The starting design is a 115-residue nanobody set against a DRBM domain-containing protein from Sordariomycetidae fungi. All three of its CDR loops reach the target, covering helical surface and adjoining loops. No structure or binding effect described here was measured; all are computational predictions.

Target sequence: MAYQTWQDKLEDACREVNIAAPIFQIVSDRRGGRTAWSSTVTVYGQAHSARFWYDGKNLHNAKEDAAEVALQWLGQPTGSSASAGSGSSPASSPSTAGAATAAGGRGGW

Starting nanobody: QVQLVESGGALVQPGGSLRLSCAASGFTISNAPARWYRQAPGKEREWVAGMVPIIDSISYEDSVKGRFTISRDDARNTVYLQMNSLKPEDTAVYYCNVGLLKGYWGQGTQVTVSS

Computed backbone of the complex, before any changes:
């Protein structure tokens, strides 16, 4: 059946195409007495950064964000056949990771 | 309404050639992995060929290597399997699978190689 988390999906996808399991790293940045968290995941020697920064209680979401980016990179098909261009803009979904951060210019989604 | 439709299966003589097509609608194949499987009567489905474009991986089952070629045409949103030098043991229903995890499957197209 369908898997629940992006991390689980990415692990299964890597197994399916016979490449090494993904390796996650957590990164942090402290500014003004606050700590923000993000993640990278390495797949097939390529590092993929989460799109957003999260506060500490949403750290799981940093790894989920990175996993989603990597899975899309690996070739998960889109849900529409509207050519190679995207059918809809992600800009209509502003960050819900809190007011603290958006990913620092990494990721061009 | 997502759909993969295979076509091109036929009855051919040994040594003949066929090209199978796997046309996608309702989603864009983009750089998604694509695979062909086949299932002969009374046998388990077996992997035949696959491609993972983003990591530049193309691979074939040993018995078809050098005879079969997987390819794709992004403008036509279609995956192909070129089958040359066909043998009776290539007789099977051929299935296309596109995507990761479960992906999308077609219903299959029958290839029969017989004198």
């Amino acid at each position: 059946m369908a898997y629940q988390t992006w991390q689980d999906k990415l692990e299964d996808a890597c197994r399916e195409v016979n490449i090494a399991a993904p390796i996650f790293q957590i990164v942090s940045d402290r500014r003004g007495g606050r700590t923000a968290w993000s993640s990278t995941v390495t797949v097939y020697g390529q590092a993929h950064s989460a799109r957003f920064w999260y506060d500490g209680k949403n750290l799981h979401n940093a790894k989920e964000d990175a996993a989603e980016v990597a899975l899309q990179w690996l070739g998960q098909p889109t849900g529409s056949s509207a050519s190679a261009g995207s059918g809809s803009s992600p800009a209509s979904s502003p960050s819900t990771a809190g007011a603290a951060t958006a990913a620092g210019g990494r990721g061009g989604w | 309404q997502v759909q993969l439709v295979e076509s091109g299966g036929a009855l051919v003589q040994p040594g003949g050639s066929l090209r199978l097509s796997c046309a996608a609608s309702g989603f864009t194949i983009s750089n998604a992995p694509a695979r062909w499987y086949r299932q002969a009567p009374g046998k388990e489905r077996e992997w035949v060929a696959g491609m993972v474009p983003i990591i530049d991986s193309i691979s074939y089952e040993d018995s078809v290597k050098g005879r079969f070629t997987i390819s794709r045409d992004d403008a036509r949103n279609t995956v192909y399997l070129q089958m040359n030098s066909l043998k009776p043991e290539d007789t099977a229903v051929y299935y296309c699978n596109v995507g990761l995890l479960k992906g999308y499957w077609g219903q299959g197209t029958q290839v029969t190689v017989s004198s």

Residues are numbered sequentially along each chain, not by an antibody convention. In CDR1, Phe27 and Ala32 rest on target Pro77, Pro33 lies against target Gly75, and Arg35 forms a salt bridge with target Glu16. In CDR2, Val52 meets target Val17, Ile54 meets Trp73 and Leu74, and Ile55 meets Tyr44. From CDR3, Leu100 and Leu101 lie along the target helix bearing Ala13, while Tyr104 reaches target Pro77. Each variant mutates the nanobody and is compared with its parent, the best design up to that point.

The first variant, Asn31Gly, removes a CDR1 side chain that only grazes target Leu74 and Gly75. It ranks lower and is set aside. Gly31 still brushes Gly75, but the nanobody shifts, and its Phe27 and Tyr104 both leave target Pro77. The cost probably lies in that lost packing more than at position 31 itself.

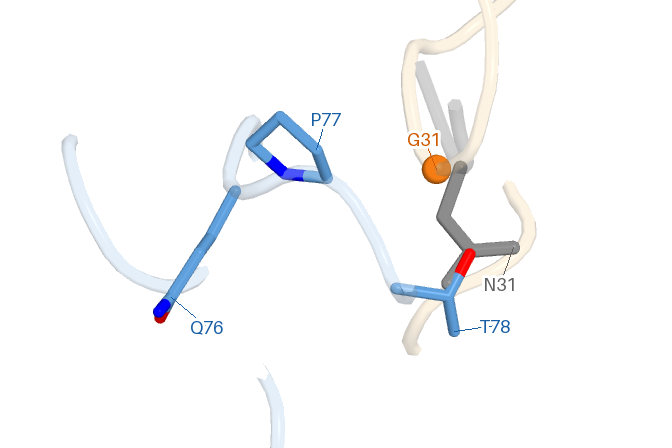
Asn31Gly near target Gln76, Pro77 and Thr78, with the old binder laid onto the new pose; close-ups show old side chains in gray, new ones in orange and target residues in blue. Dashes in these pictures mark polar contacts in a single prediction; some don't hold up in repeat predictions, and the text doesn't count them.

Thr28Ser takes a methyl group from a residue in faint contact with target Pro77 and Thr78. The mutation is predicted to be harmless but brings no gain, so the parent stays. Ser28 skims only Pro77, and the nanobody's Ala32 loses its packing on that proline. Neither the methyl nor that contact seems to count for much here.

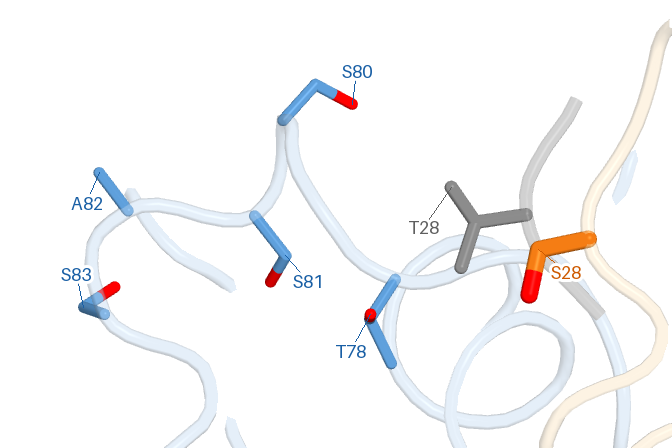
Thr28Ser beside target Thr78, Ser80 and Ser81.

Ile55Asp and Gly99Asp add two negative charges, one replacing the isoleucine against target Tyr44, the other a glycine just within reach of target Glu16 and Pro77. Predicted affinity is far lower, and no reliable binding arrangement emerges. Lost hydrophobic contact, crowding at position 99 or repulsion from Glu16 could each contribute.

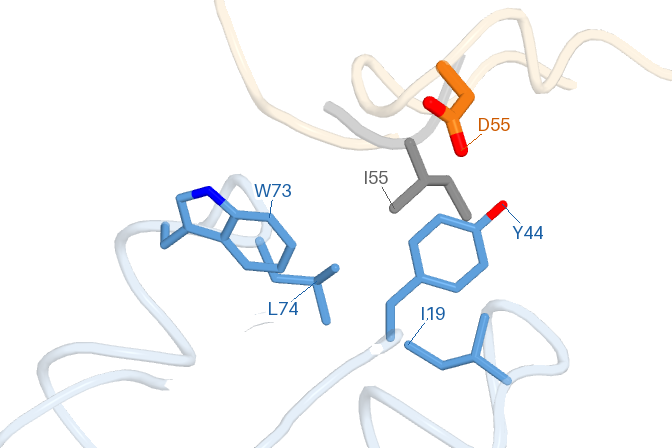
Ile55Asp, laid onto the parent's pose, near target Ile19, Tyr44, Trp73 and Leu74.

Ile54Val shortens by one carbon the CDR2 side chain lying on target Trp73 and Leu74. This variant is superior by the score and becomes the parent. Val54 keeps both partners, so the contacts do not explain the gain; the smaller branched group may simply fit more comfortably.

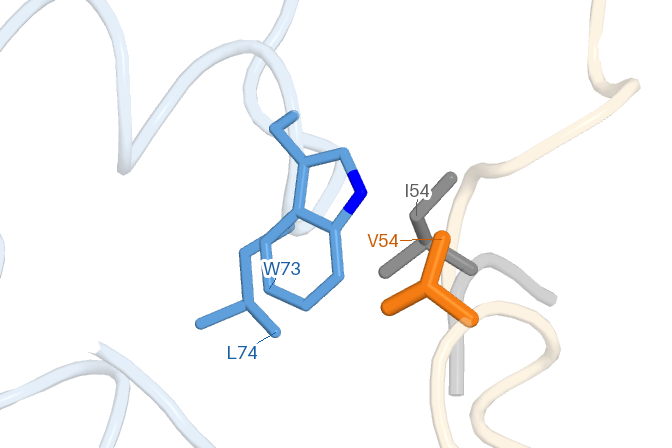
Ile54Val against target Trp73 and Leu74.

Leu100Ile, Leu101Arg and Tyr104Ile come together in CDR3. In the parent, Leu100 sits against target Glu16, Leu74 and Gly75, Leu101 covers Lys9, Asp12 and Ala13, and Tyr104 lightly touches Pro77 and Ser80. The combination ranks lower and is dropped. Ile100 now lies on target Ala13, Val17 and Leu74, and Ile104 finds no lasting partner. Arg101 retains the backbone hydrogen bond to Glu16 but rests only on Lys9, a like charge. Any of these changes could be responsible.

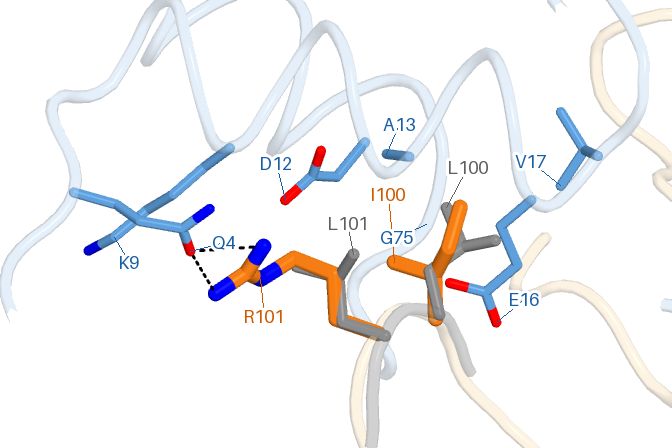
Leu101Arg and Leu100Ile near target Lys9, Asp12, Ala13, Glu16, Val17 and Gly75.

Ala32Tyr enlarges a residue that just reaches target Gly75, while Leu100Ser replaces the leucine on target Glu16, Leu74 and Gly75. The pair is predicted to be severely harmful, and the nanobody's placement becomes uncertain. Serine would leave a largely nonpolar patch uncovered, and tyrosine may not fit where alanine did, but the two effects cannot be separated.

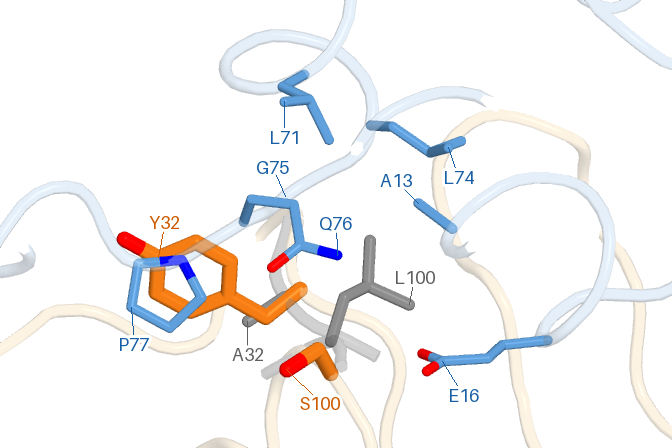
Leu100Ser and Ala32Tyr with target Ala13, Glu16, Leu71, Leu74, Gly75 and Pro77.

The next variant combines Ile55Gln, Leu100Arg and Tyr104Trp, altering the contact with target Tyr44, the packing around target Leu74 and the light touch on target Pro77 and Ser80. It is far inferior by the score and yields no dependable complex. Two hydrophobic contact residues have become polar or charged, a plausible cause, although the bulkier tryptophan may share the blame.

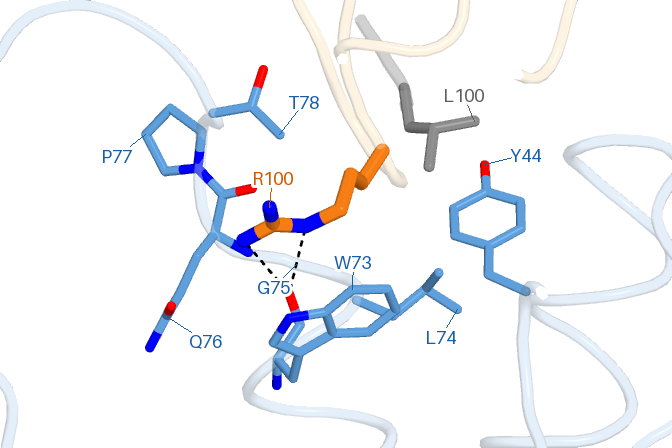
Leu100Arg with target Tyr44 and the stretch from Trp73 to Thr78.

Asn31Ser, Arg35Lys and Val52Gly change, respectively, a marginal contact with target Leu74 and Gly75, the salt bridge to target Glu16, and the packing on target Val17. Predicted affinity falls sharply, with no trustworthy pose to inspect. Lysine keeps the charge but lacks arginine's reach and forked hydrogen-bonding group, and glycine offers Val17 no side chain. Either could matter, and the serine cannot be cleared.

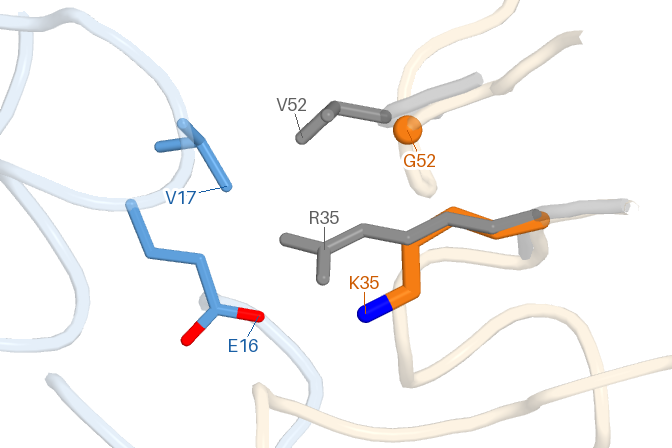
Arg35Lys and Val52Gly, laid onto the parent's pose, beside target Glu16 and Val17.

Pro33Val replaces the proline against target Gly75, and Leu101Asn replaces the leucine over target Lys9, Asp12 and Ala13. This variant ranks far higher and takes over as parent. In an adjusted pose, Val33 forms a backbone-to-backbone hydrogen bond with Gly75 and contacts target Trp109. Asn101 lies against Lys9, hydrogen-bonds to its backbone and preserves the bond from its own backbone to Glu16. The nanobody's Leu100 also gains target Leu71. Proline has no backbone NH to donate, so valine may enable a bond that was impossible before, though this pair alone cannot assign the credit.

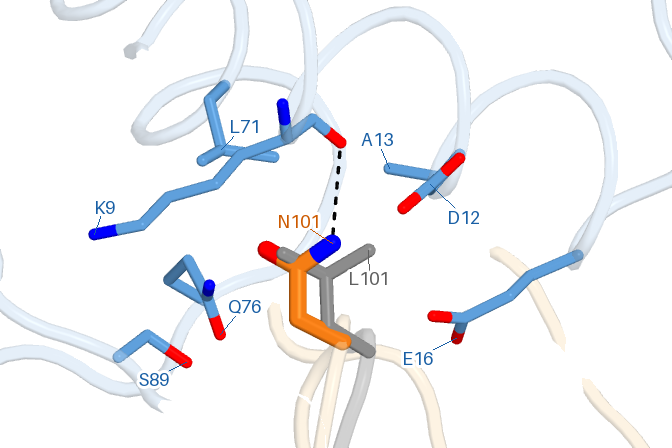
Leu101Asn near target Lys9, Asp12, Ala13, Glu16 and Leu71, with the old binder laid onto the new pose.

Val54Ile restores the longer side chain on target Trp73 and Leu74, and Gly99Asn adds one where glycine skirts target Glu16, Gly75, Gln76 and Pro77. Together they are predicted to be very harmful, leaving the binding geometry unresolved. Ile54 was compatible with a defined complex in the starting design, so suspicion falls mainly on Asn99, which may lack room.

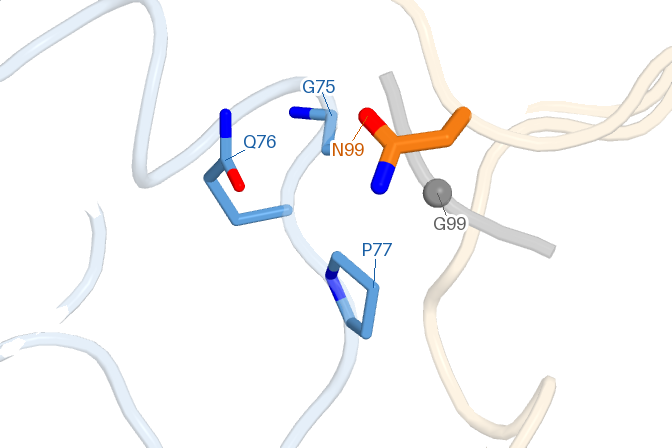
Gly99Asn beside target Gly75, Gln76 and Pro77.

Phe27Ile, Asn31Gly and Lys102Asn follow. In the parent, Phe27 rests on target Pro77, Asn31 grazes target Leu74 and Gly75, and Lys102 lies against target Pro90. Predicted affinity is higher, and all three mutations are carried forward. The pose moves, with Ile27 still on Pro77, Gly31 skimming target Trp73 through Gly75, and Asn102 faintly touching target Glu16 and Gly105. No new contact clearly accounts for the gain. Asn31Gly was unfavorable alone in the starting design, so either its effect depends on context or its companions outweigh it.

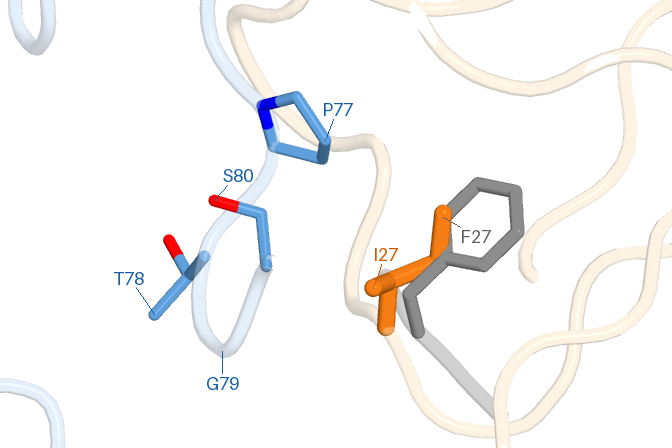
Phe27Ile beside target Pro77, Thr78, Gly79 and Ser80.

Ile27Tyr puts a hydroxyl-bearing ring in place of the isoleucine on target Pro77. The result is inferior by the score, and isoleucine stays. Tyr27 still contacts the proline, so no lost partner explains the decline. Aromatic rings often stack well on proline, but a compact aliphatic group may suit this spot better.

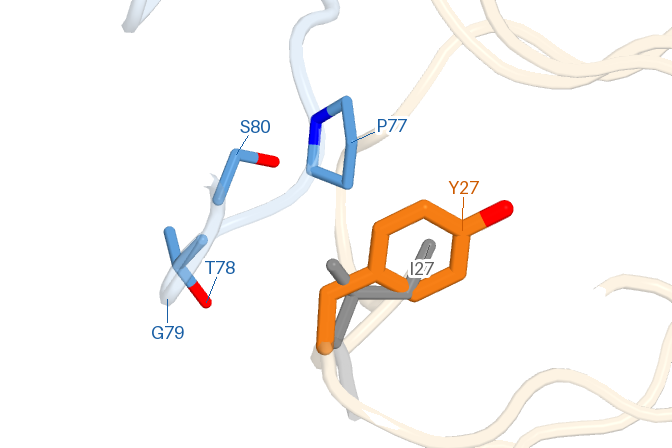
Ile27Tyr with the target loop from Pro77 to Ser80.

Gly99Ala adds a single methyl group where the nanobody passes close to target Gly75, Gln76 and Pro77. The variant ranks far lower. Ala99 does pack against Pro77, but the pose changes and the nanobody's Val98 and Tyr104 both lose that proline. Glycine apparently allows a close approach, or a backbone shape, that even alanine disturbs. This would also fit the results for the variants carrying Asp99 and Asn99.

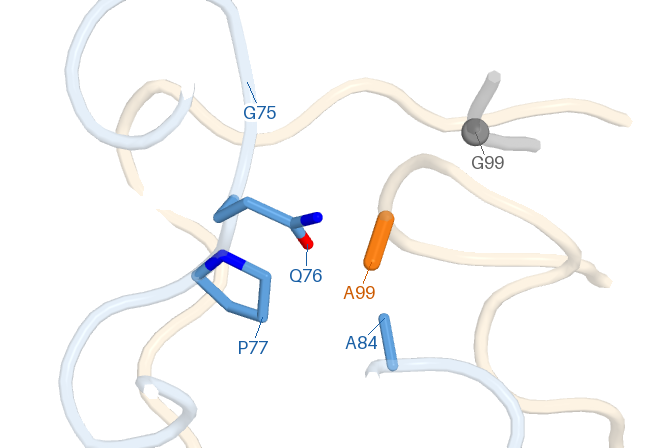
Gly99Ala near target Gly75, Gln76 and Pro77.

Asn101Leu reverses an earlier mutation, removing the asparagine that lies on target Lys9 and hydrogen-bonds to its backbone. Predicted affinity is essentially unchanged, and the parent is retained. Leu101 covers target Lys9, Asp12, Ala13 and Leu71 and keeps its backbone bond to Glu16, while the nanobody's Leu100 gives up Leu71. Packing seems to compensate for the lost hydrogen bond. The tie also points to Pro33Val as the main source of the earlier large gain, although the background now differs.

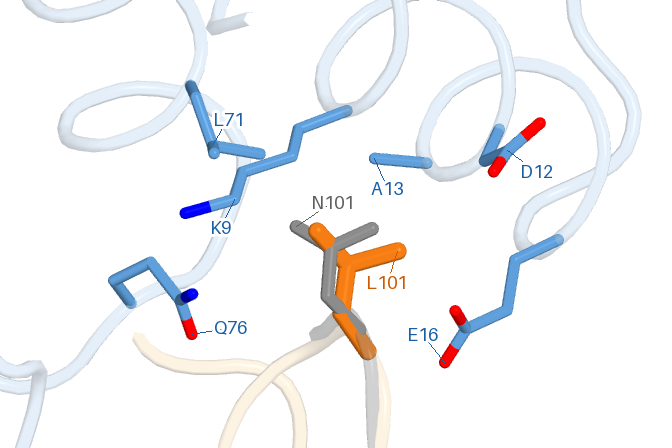
Asn101Leu with target Lys9, Asp12, Ala13, Glu16 and Leu71.

Ile27Phe, Val54Ile and Asn102Lys bring back three starting residues. In the parent, these positions meet target Pro77, target Trp73 and Leu74, and, faintly, target Glu16 and Gly105. The set is predicted to be harmful and is not kept. Phe27 stays on Pro77, Ile54 holds Trp73 but loses Leu74, and Lys102 has no consistent partner. This agrees with the single mutations that favored isoleucine over a ring at 27 and valine at 54, without isolating any cause.

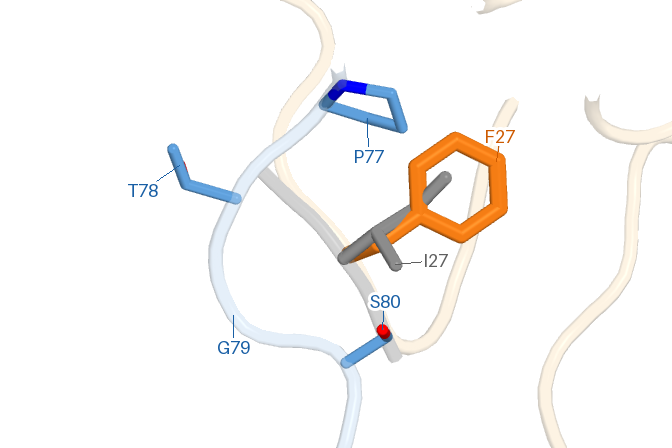
Ile27Phe next to target Pro77, Thr78, Gly79 and Ser80.

Val54Tyr swaps the valine on target Trp73 and Leu74 for an aromatic residue. Predicted affinity is much lower. Tyr54 keeps only Trp73, and the nanobody moves, bringing its Val33 into packing contact with target Gly75. Given that valine also outranks isoleucine here, the site probably has room for only a small side chain.

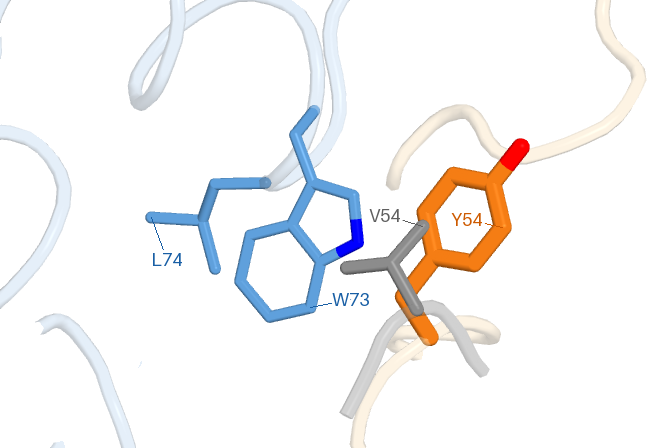
Val54Tyr beside target Trp73 and Leu74.

Thr28Ile, Ala32Ser and Arg35Trp all fall in CDR1. Thr28 shares a backbone hydrogen bond with target Thr78, Ala32 rests on target Pro77, and Arg35 pairs with target Glu16 while lying against Trp109. This variant ranks below its parent and is set aside. Ile28 and Ser32 preserve their predecessors' contacts in a shifted pose, and the nanobody's Val33 gains packing on target Gly75. Trp35 lies on Glu16 and Val17, but loses the salt bridge and Trp109. Those losses are the likeliest cause, though the mutation is not tested alone.

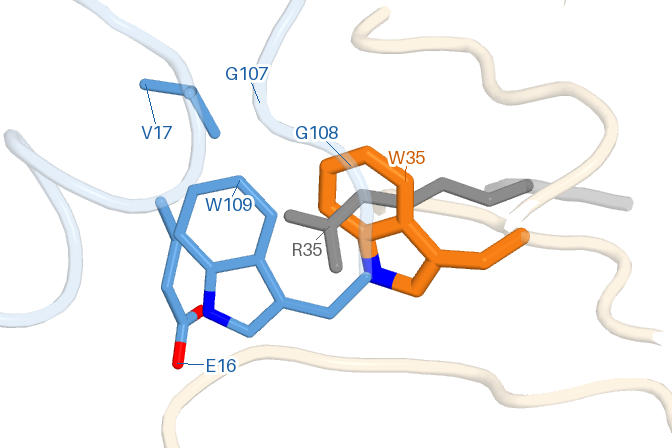
Arg35Trp with target Glu16, Val17 and Trp109.

The best design overall carries Phe27Ile, Asn31Gly, Pro33Val, Ile54Val, Leu101Asn and Lys102Asn. It ranks far above the starting nanobody, and its interface is predicted with confidence.

Final nanobody: QVQLVESGGALVQPGGSLRLSCAASGITISGAVARWYRQAPGKEREWVAGMVPVIDSISYEDSVKGRFTISRDDARNTVYLQMNSLKPEDTAVYYCNVGLNNGYWGQGTQVTVSS

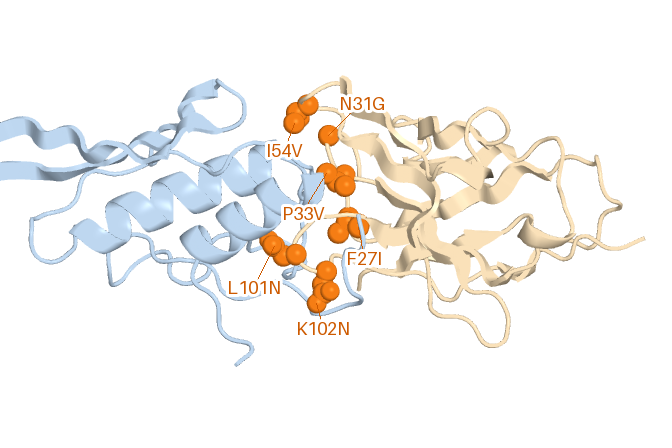
The final complex, with the target in pale blue, the nanobody in pale orange and side chains that differ from the start as orange spheres.

For this target, the predictions favor close, mostly nonpolar packing secured by backbone hydrogen bonds. Target Pro77 is a hub, surrounded by the nanobody's Ile27, Ala32, Val98 and Tyr104, with glycine at 99 apparently needed to let them settle. The neighboring target residues Gly75, Gln76 and Thr78 hydrogen-bond to the backbones of nanobody Val33, Leu100 and Thr28, respectively, and valine appears preferable to proline at 33.

On the helical surface, the favored nanobody residues are a small branched Val54 for target Trp73 and Leu74, Leu100 for target Ala13, Leu71 and Leu74, and Arg35 for the charge of target Glu16. Val52 and Ile55 supply hydrophobic cover for target Val17 and Tyr44. Position 101 accepts asparagine or leucine, both keeping a backbone bond to Glu16. The target's terminal Trp109 gathers nanobody Val33, Arg35, Trp47, Val52 and Ser59 around it, though contacts with such a glycine-rich tail deserve caution.

The clearest things to avoid are a side chain at 99, added bulk at 54 and tyrosine at 27. Polar or charged residues at 55 and 100, glycine at 52 and replacements for Arg35 are also disfavored in the predictions, but that evidence comes only from combined mutations.